Substitutions in a minibinder against holo-[acyl-carrier-protein] synthase

The target is holo-[acyl-carrier-protein] synthase from Bacillota.

Target sequence: MILGVGVDIIEINRIEKIIKKNKRFLTKIYTNRELDYLKEKNFESYAGYFCAKEAVSKALGTGITFKWTDIEILKDGSVPIVVLHNKAFQAANQKGIKRVHISISHCRDYATAFAVAEG

Starting binder sequence: SEEETLMMMRELARGADDAEEAREFLEDYLELKPDLGKASPGSLRRMAEMVDQVVREYEERKAAEAAQ

Every structure and binding change described here is a computed prediction, not a measurement.

1. With the starting binder as the baseline, should L12->I be a priority when choosing which binders to make? Prediction: There is no particular reason to favor it, as binding is about unchanged. The starting binder has no reliable placement on the target, so L12, in helix 1, has no contacts to compare. I12 only grazes target F25 and K28. Reshaping this hydrophobic side chain seems to add little, and the baseline stays.

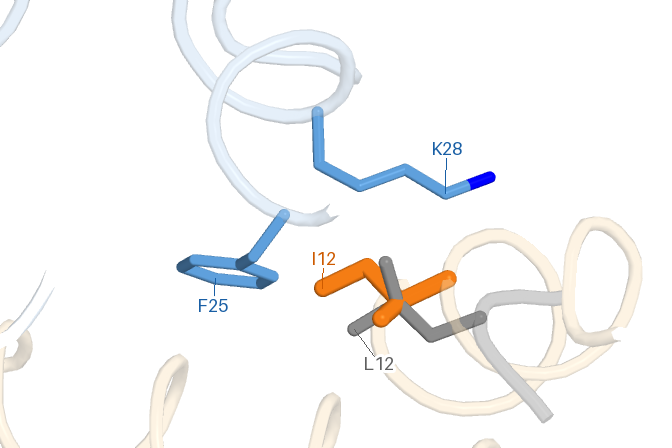
Binder L12->I with target F25 and K28, with the old side chain in gray, the new one in orange and target residues in blue. In every panel, a dashed line is a polar contact in that particular model; the description keeps to bonds found in a majority of the models.

2. Is the E27->D design affinity-enhancing, affinity-reducing or neutral? Prediction: Neutral. The substitution shortens a side chain in helix 2 while preserving its negative charge. The binder's position is uncertain with either residue, so there are no contacts to interpret. E27 is kept.

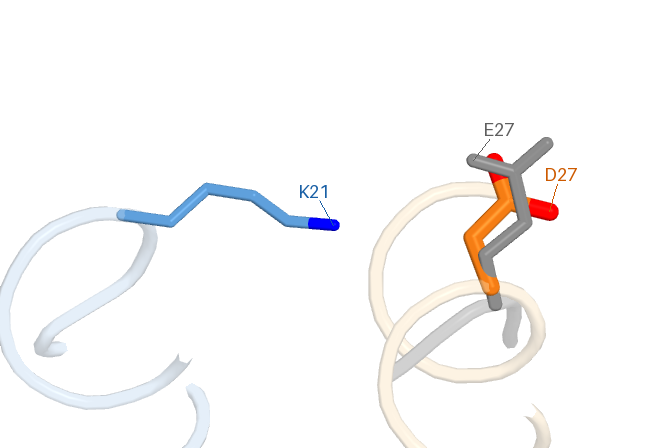
Binder E27->D with target K21.

3. Does binding drop with L32->P? Prediction: No, it holds roughly steady. Neither version has a dependable bound arrangement. Proline usually disrupts a helix, and this one falls late in helix 2, but a baseline with no defined interface may have little to lose. The substitution is not carried forward.

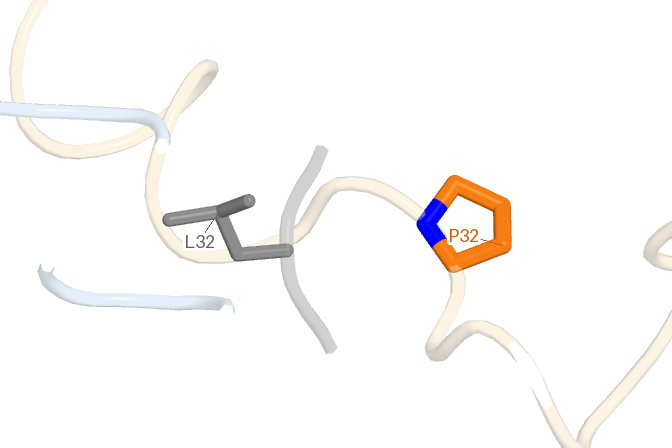
Binder L32->P, with the old binder laid onto the new pose and no target residue close enough to draw.

4. Imagine a design that differs from the baseline only by F25->L + L32->I. How would its affinity compare? Prediction: Higher, and this design becomes the baseline. The binder now takes a defined position, with both helix 2 residues facing the target. Binder L25 rests against target F25 and K28, while I32 nestles among target I10, I15, I18, F25 and F50. Aliphatic side chains of these shapes plausibly suit this largely hydrophobic surface. Because the substitutions arrive together, neither can take the credit alone.

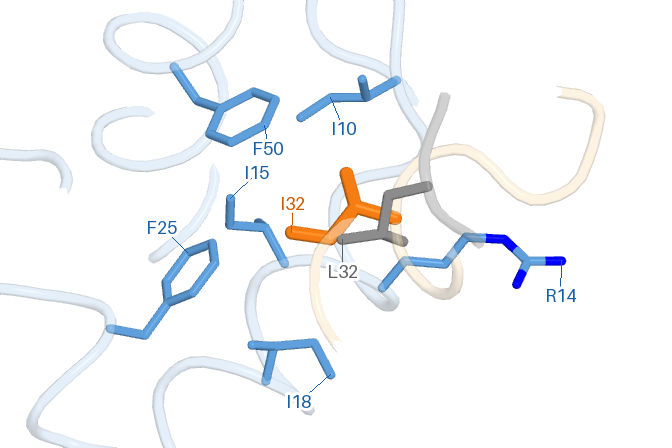
Binder L32->I with target I10, R14, I15, I18, F25 and F50, with the old binder laid onto the new pose.

5. Does G15->W deserve priority among the binders to make? Prediction: No, binding falls sharply. In the baseline, G15 in helix 1 makes a backbone hydrogen bond to target K28. With tryptophan there, the binder no longer docks reliably. Glycine probably lets the backbone approach the target more closely than a bulky indole ring allows, and it stays.

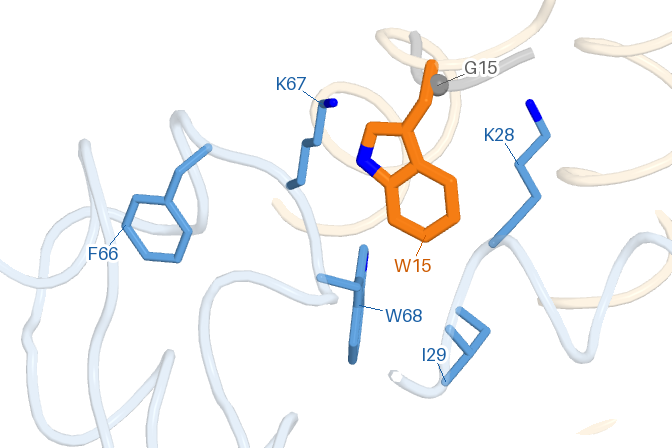
Binder G15->W with target K28, I29, F66, K67 and W68.

6. Does D17->E + I32->Y enhance affinity, reduce it or leave it alone? Prediction: It greatly reduces affinity. Binder D17, in the loop after helix 1, forms a salt bridge with target K28, and I32 occupies the hydrophobic patch around target I15 and F50. The new design has no trustworthy placement. Glutamate keeps the charge but lengthens the reach, while tyrosine adds bulk and a hydroxyl group. Either could spoil the fit, and neither is kept.

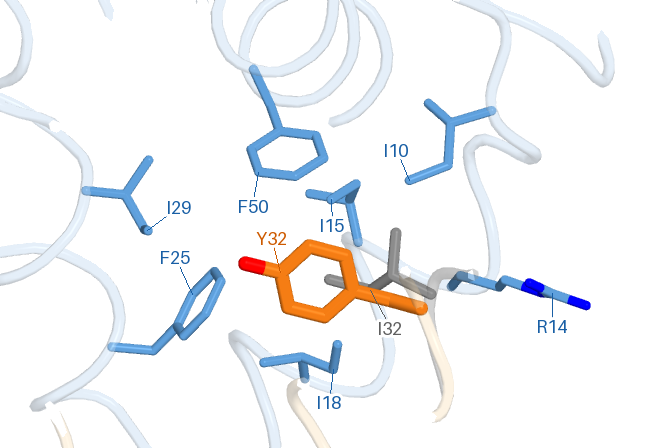
Binder I32->Y with target I10, I15, I18, F25 and F50.

7. Consider E11->S + Y29->K: does binding drop? Prediction: Yes, steeply. In the baseline, E11 in helix 1 touches target T65. Y29 in helix 2 lies against target F50, E54 and W68 and hydrogen-bonds to that glutamate. After the substitutions, the bound arrangement is uncertain. Lysine could in principle pair with target E54, but it lacks a ring to set against the aromatic residues. That loss is a plausible cause, though the serine's effect cannot be separated from it. The baseline stands.

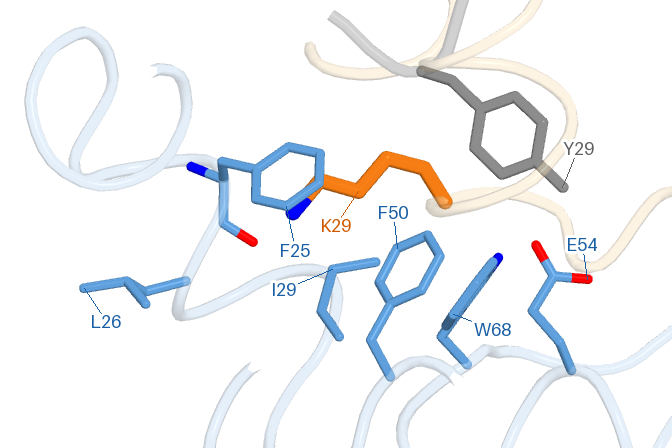
Binder Y29->K, laid onto the earlier design's pose, with target F25, L26, I29, F50, E54 and W68.

8. Suppose the only change is E4->K. How would affinity compare with the baseline? Prediction: It is comparable. E4, early in helix 1, contacts target K58 and T62, whereas K4 contacts target K58 and G61. Binder M7 also loses its contacts with target I64 and F66. Tolerance of a charge reversal beside a target lysine suggests that charge matters little at this position. E4 remains.

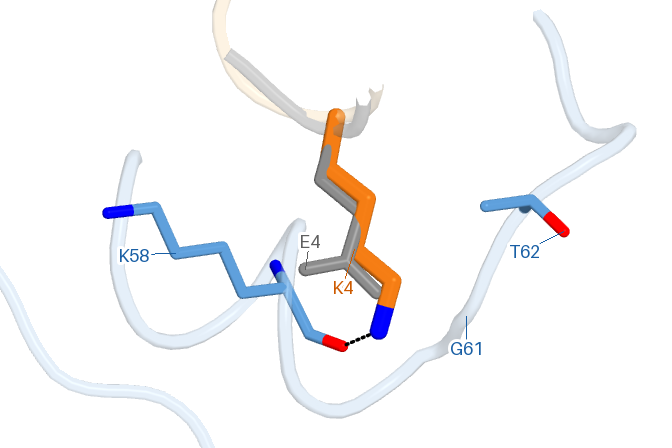
Binder E4->K with target K58, G61 and T62.

9. Should L12->F + D28->L be high on the list of binders to make? Prediction: No, binding falls. Baseline L12 sits against target K28, I29 and W68. D28, in helix 2, touches target I18 and F25, forms a salt bridge with target K21 and hydrogen-bonds to target N22. The new design cannot be placed with confidence. Phenylalanine may crowd its site, and leucine cannot make the aspartate's polar interactions, so either may contribute. Both are set aside.

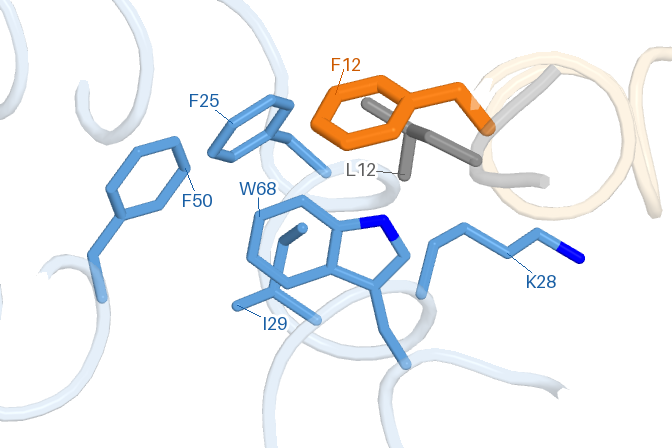
Binder L12->F, laid onto the earlier design's pose, with target F25, K28, I29, F50 and W68.

10. Is D28->V best classed as affinity-enhancing, affinity-reducing or neutral? Prediction: Strongly affinity-reducing. Valine cannot reproduce the aspartate's bonds to target K21 and N22, and the binder loses its defined position. Valine is also a poor helix former. Together with the leucine design, this suggests that hydrophobic contact with target I18 and F25 cannot replace the polar interactions. D28 stays.

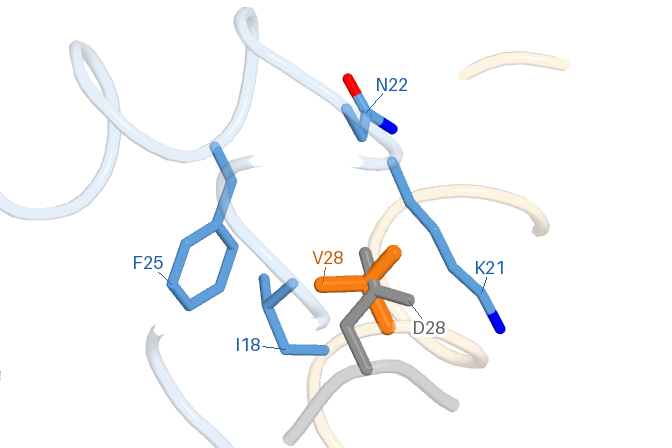
Binder D28->V with target I18, K21, N22 and F25.

11. Does K33->Q make binding drop? Prediction: Yes, it drops. K33, at the end of helix 2, forms a salt bridge with target D8 and touches target I10, although it also lies near the like charge of target K58. With glutamine, no reliable docking emerges. The salt bridge appears to be worth more than any relief from repulsion, and K33 is retained.

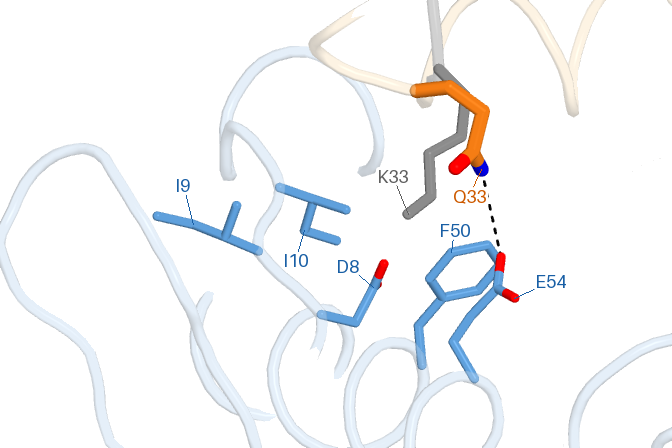
Binder K33->Q with target D8, I9, I10, F50 and E54.

12. Picture the baseline with M8->I + I32->V. How would its affinity compare? Prediction: Much lower. M8, in helix 1, reaches target E54, S57, F66 and W68, with a backbone hydrogen bond to the tryptophan. I32 fills the patch formed by target I10, I15, I18, F25 and F50. The replacements are both hydrophobic, yet the binder's placement becomes uncertain. Isoleucine lacks methionine's flexible reach, and valine may leave a gap in the patch. Their separate effects are unknown, and neither is adopted.

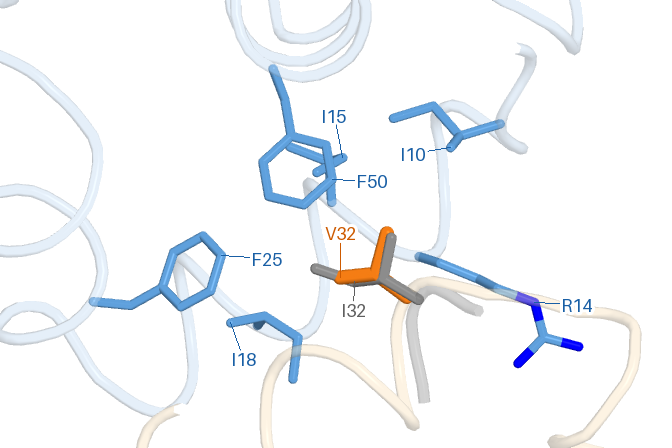
Binder I32->V with target I10, R14, I15, I18, F25 and F50.

13. Is I32->E worth prioritizing? Prediction: No, binding falls a long way. Isoleucine's contacts with the hydrophobic patch give way to an undefined interface. Target R14 is nearby as a possible charge partner, but burying a carboxylate among isoleucines and phenylalanines probably costs more than such a pairing could repay. The baseline keeps I32.

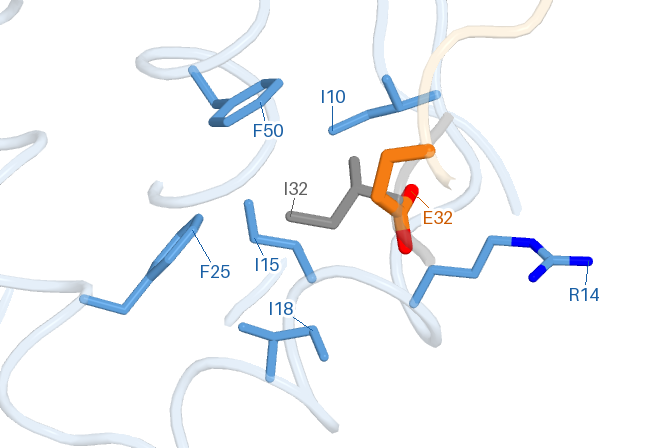
Binder I32->E, laid onto the earlier design's pose, with target I10, R14, I15, I18, F25 and F50.

14. Which describes L25->V: affinity-enhancing, affinity-reducing or neutral? Prediction: Affinity-reducing. Binder L25 leans on target F25 and K28, whereas the valine design has no dependable placement. Shorter and branched next to the backbone, valine may fail to reach those residues or may support helix 2 less well. L25 is kept.

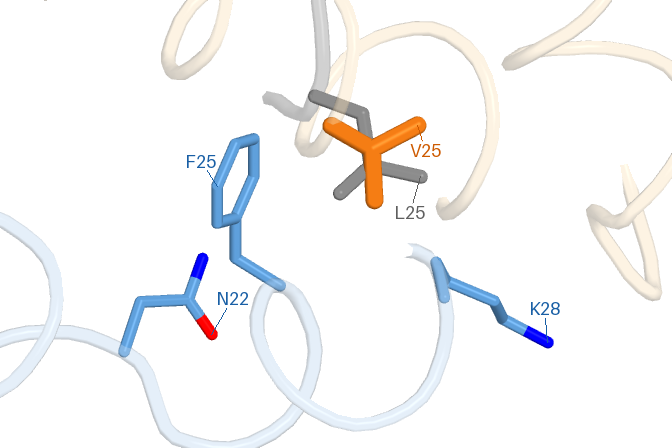
Binder L25->V with target N22, F25 and K28.

15. Take E11->A: does binding drop? Prediction: No, it climbs greatly, and this design becomes the baseline. Where binder E11 touches target T65, A11 sits against target F66 and K67. Binder M7 gains contacts with target S57 and G61, and binder R14 now meets target T65. Binder E4, L12 and K33 lose touch with target T62, K28 and I10, respectively. A small, uncharged, helix-favoring residue probably lets helix 1 settle more snugly against this target loop.

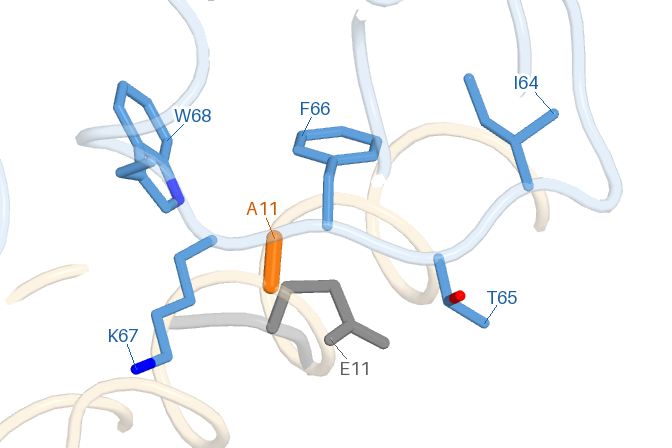
Binder E11->A with target I64, T65, F66, K67 and W68.

16. If a design differs from the baseline only by P34->F, how does its affinity compare? Prediction: Higher, making it the new baseline. P34, in the loop after helix 2, has no consistent target contact, while F34 makes a backbone hydrogen bond to target R14. Binder I32 gains a backbone bond to the same arginine as binder E31 loses one. Binder L12 regains contact with target K28, and K33 reaches target F50. Since the new bonds involve the backbone, the benefit may come from removing proline's constraint more than from adding a ring.

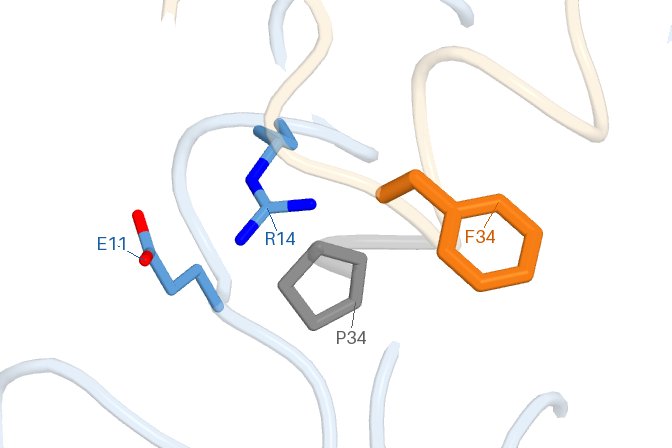
Binder P34->F with target E11 and R14.

17. Should E3->N + L12->W be given priority? Prediction: No, binding falls sharply. E3, in helix 1, touches and hydrogen-bonds to target T62, but N3 makes no lasting contact. W12 keeps leucine's contacts with target I29 and W68 and trades target K28 for F25 and F50. Binder M8 gains target K58 but loses target F66 and its backbone bond to target W68. Binder A11 leaves target K67 and contacts target W68, including a bond between their backbones. The lost hydrogen bond at position 3 or a shift of helix 1 around the larger ring could outweigh the added contacts. Neither substitution is kept.

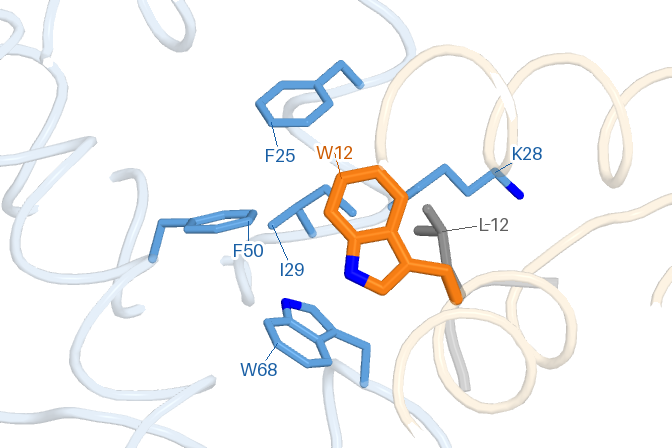
Binder L12->W with target F25, K28, I29, F50 and W68.

18. Would you class E24->L as affinity-enhancing, affinity-reducing or neutral? Prediction: Neutral. E24, in helix 2, only brushes target N22, and L24 has no persistent target contact. The position seems too peripheral for this swap to matter, so the baseline is unchanged.

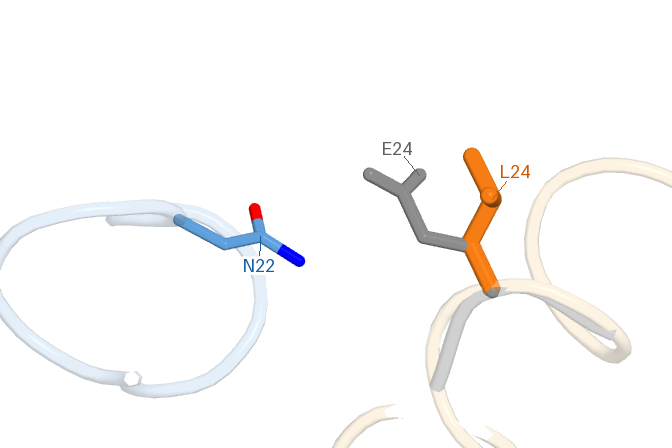
Binder E24->L with target N22.

The best design overall carries E11->A + F25->L + L32->I + P34->F. It is predicted to bind far better than the starting binder, with a confidently modelled interface.

Final binder sequence: SEEETLMMMRALARGADDAEEARELLEDYLEIKFDLGKASPGSLRRMAEMVDQVVREYEERKAAEAAQ

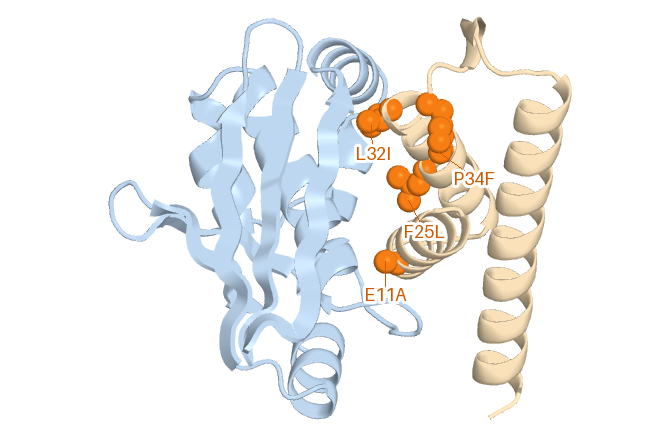
The whole final complex, with the target in pale blue, the binder in pale orange and the side chains that differ from the start as orange spheres.

The predictions favor a binder that covers the target's hydrophobic surface with closely fitting side chains from two helices. On helix 2, this means isoleucine at 32 for the patch of target I10, I15, I18, F25 and F50, leucine at 25 against target F25 and K28, and tyrosine at 29 beside target F50, E54 and W68. On helix 1, M8 and L12 meet target W68, while alanine at 11 and glycine at 15 appear to allow a close approach. The case for binder M8, L12 and Y29 is less direct, resting on their contacts and on paired substitutions.

Around this core, the predictions favor complementary charges: binder D28 with target K21, and binder K33 with target D8 and E54. The final model also pairs binder D17 and E21 with target K28, and binder E31 with target K17 and K21, though no design isolates those pairs. Phenylalanine is preferred to proline at 34, possibly because it frees the backbone to bond with target R14. The substitutions at binder positions 4 and 24 make little difference. The predictions argue against bulk at 15, a negative charge at 32, a shorter side chain at 25, a hydrophobic replacement at 28 and loss of the positive charge at 33.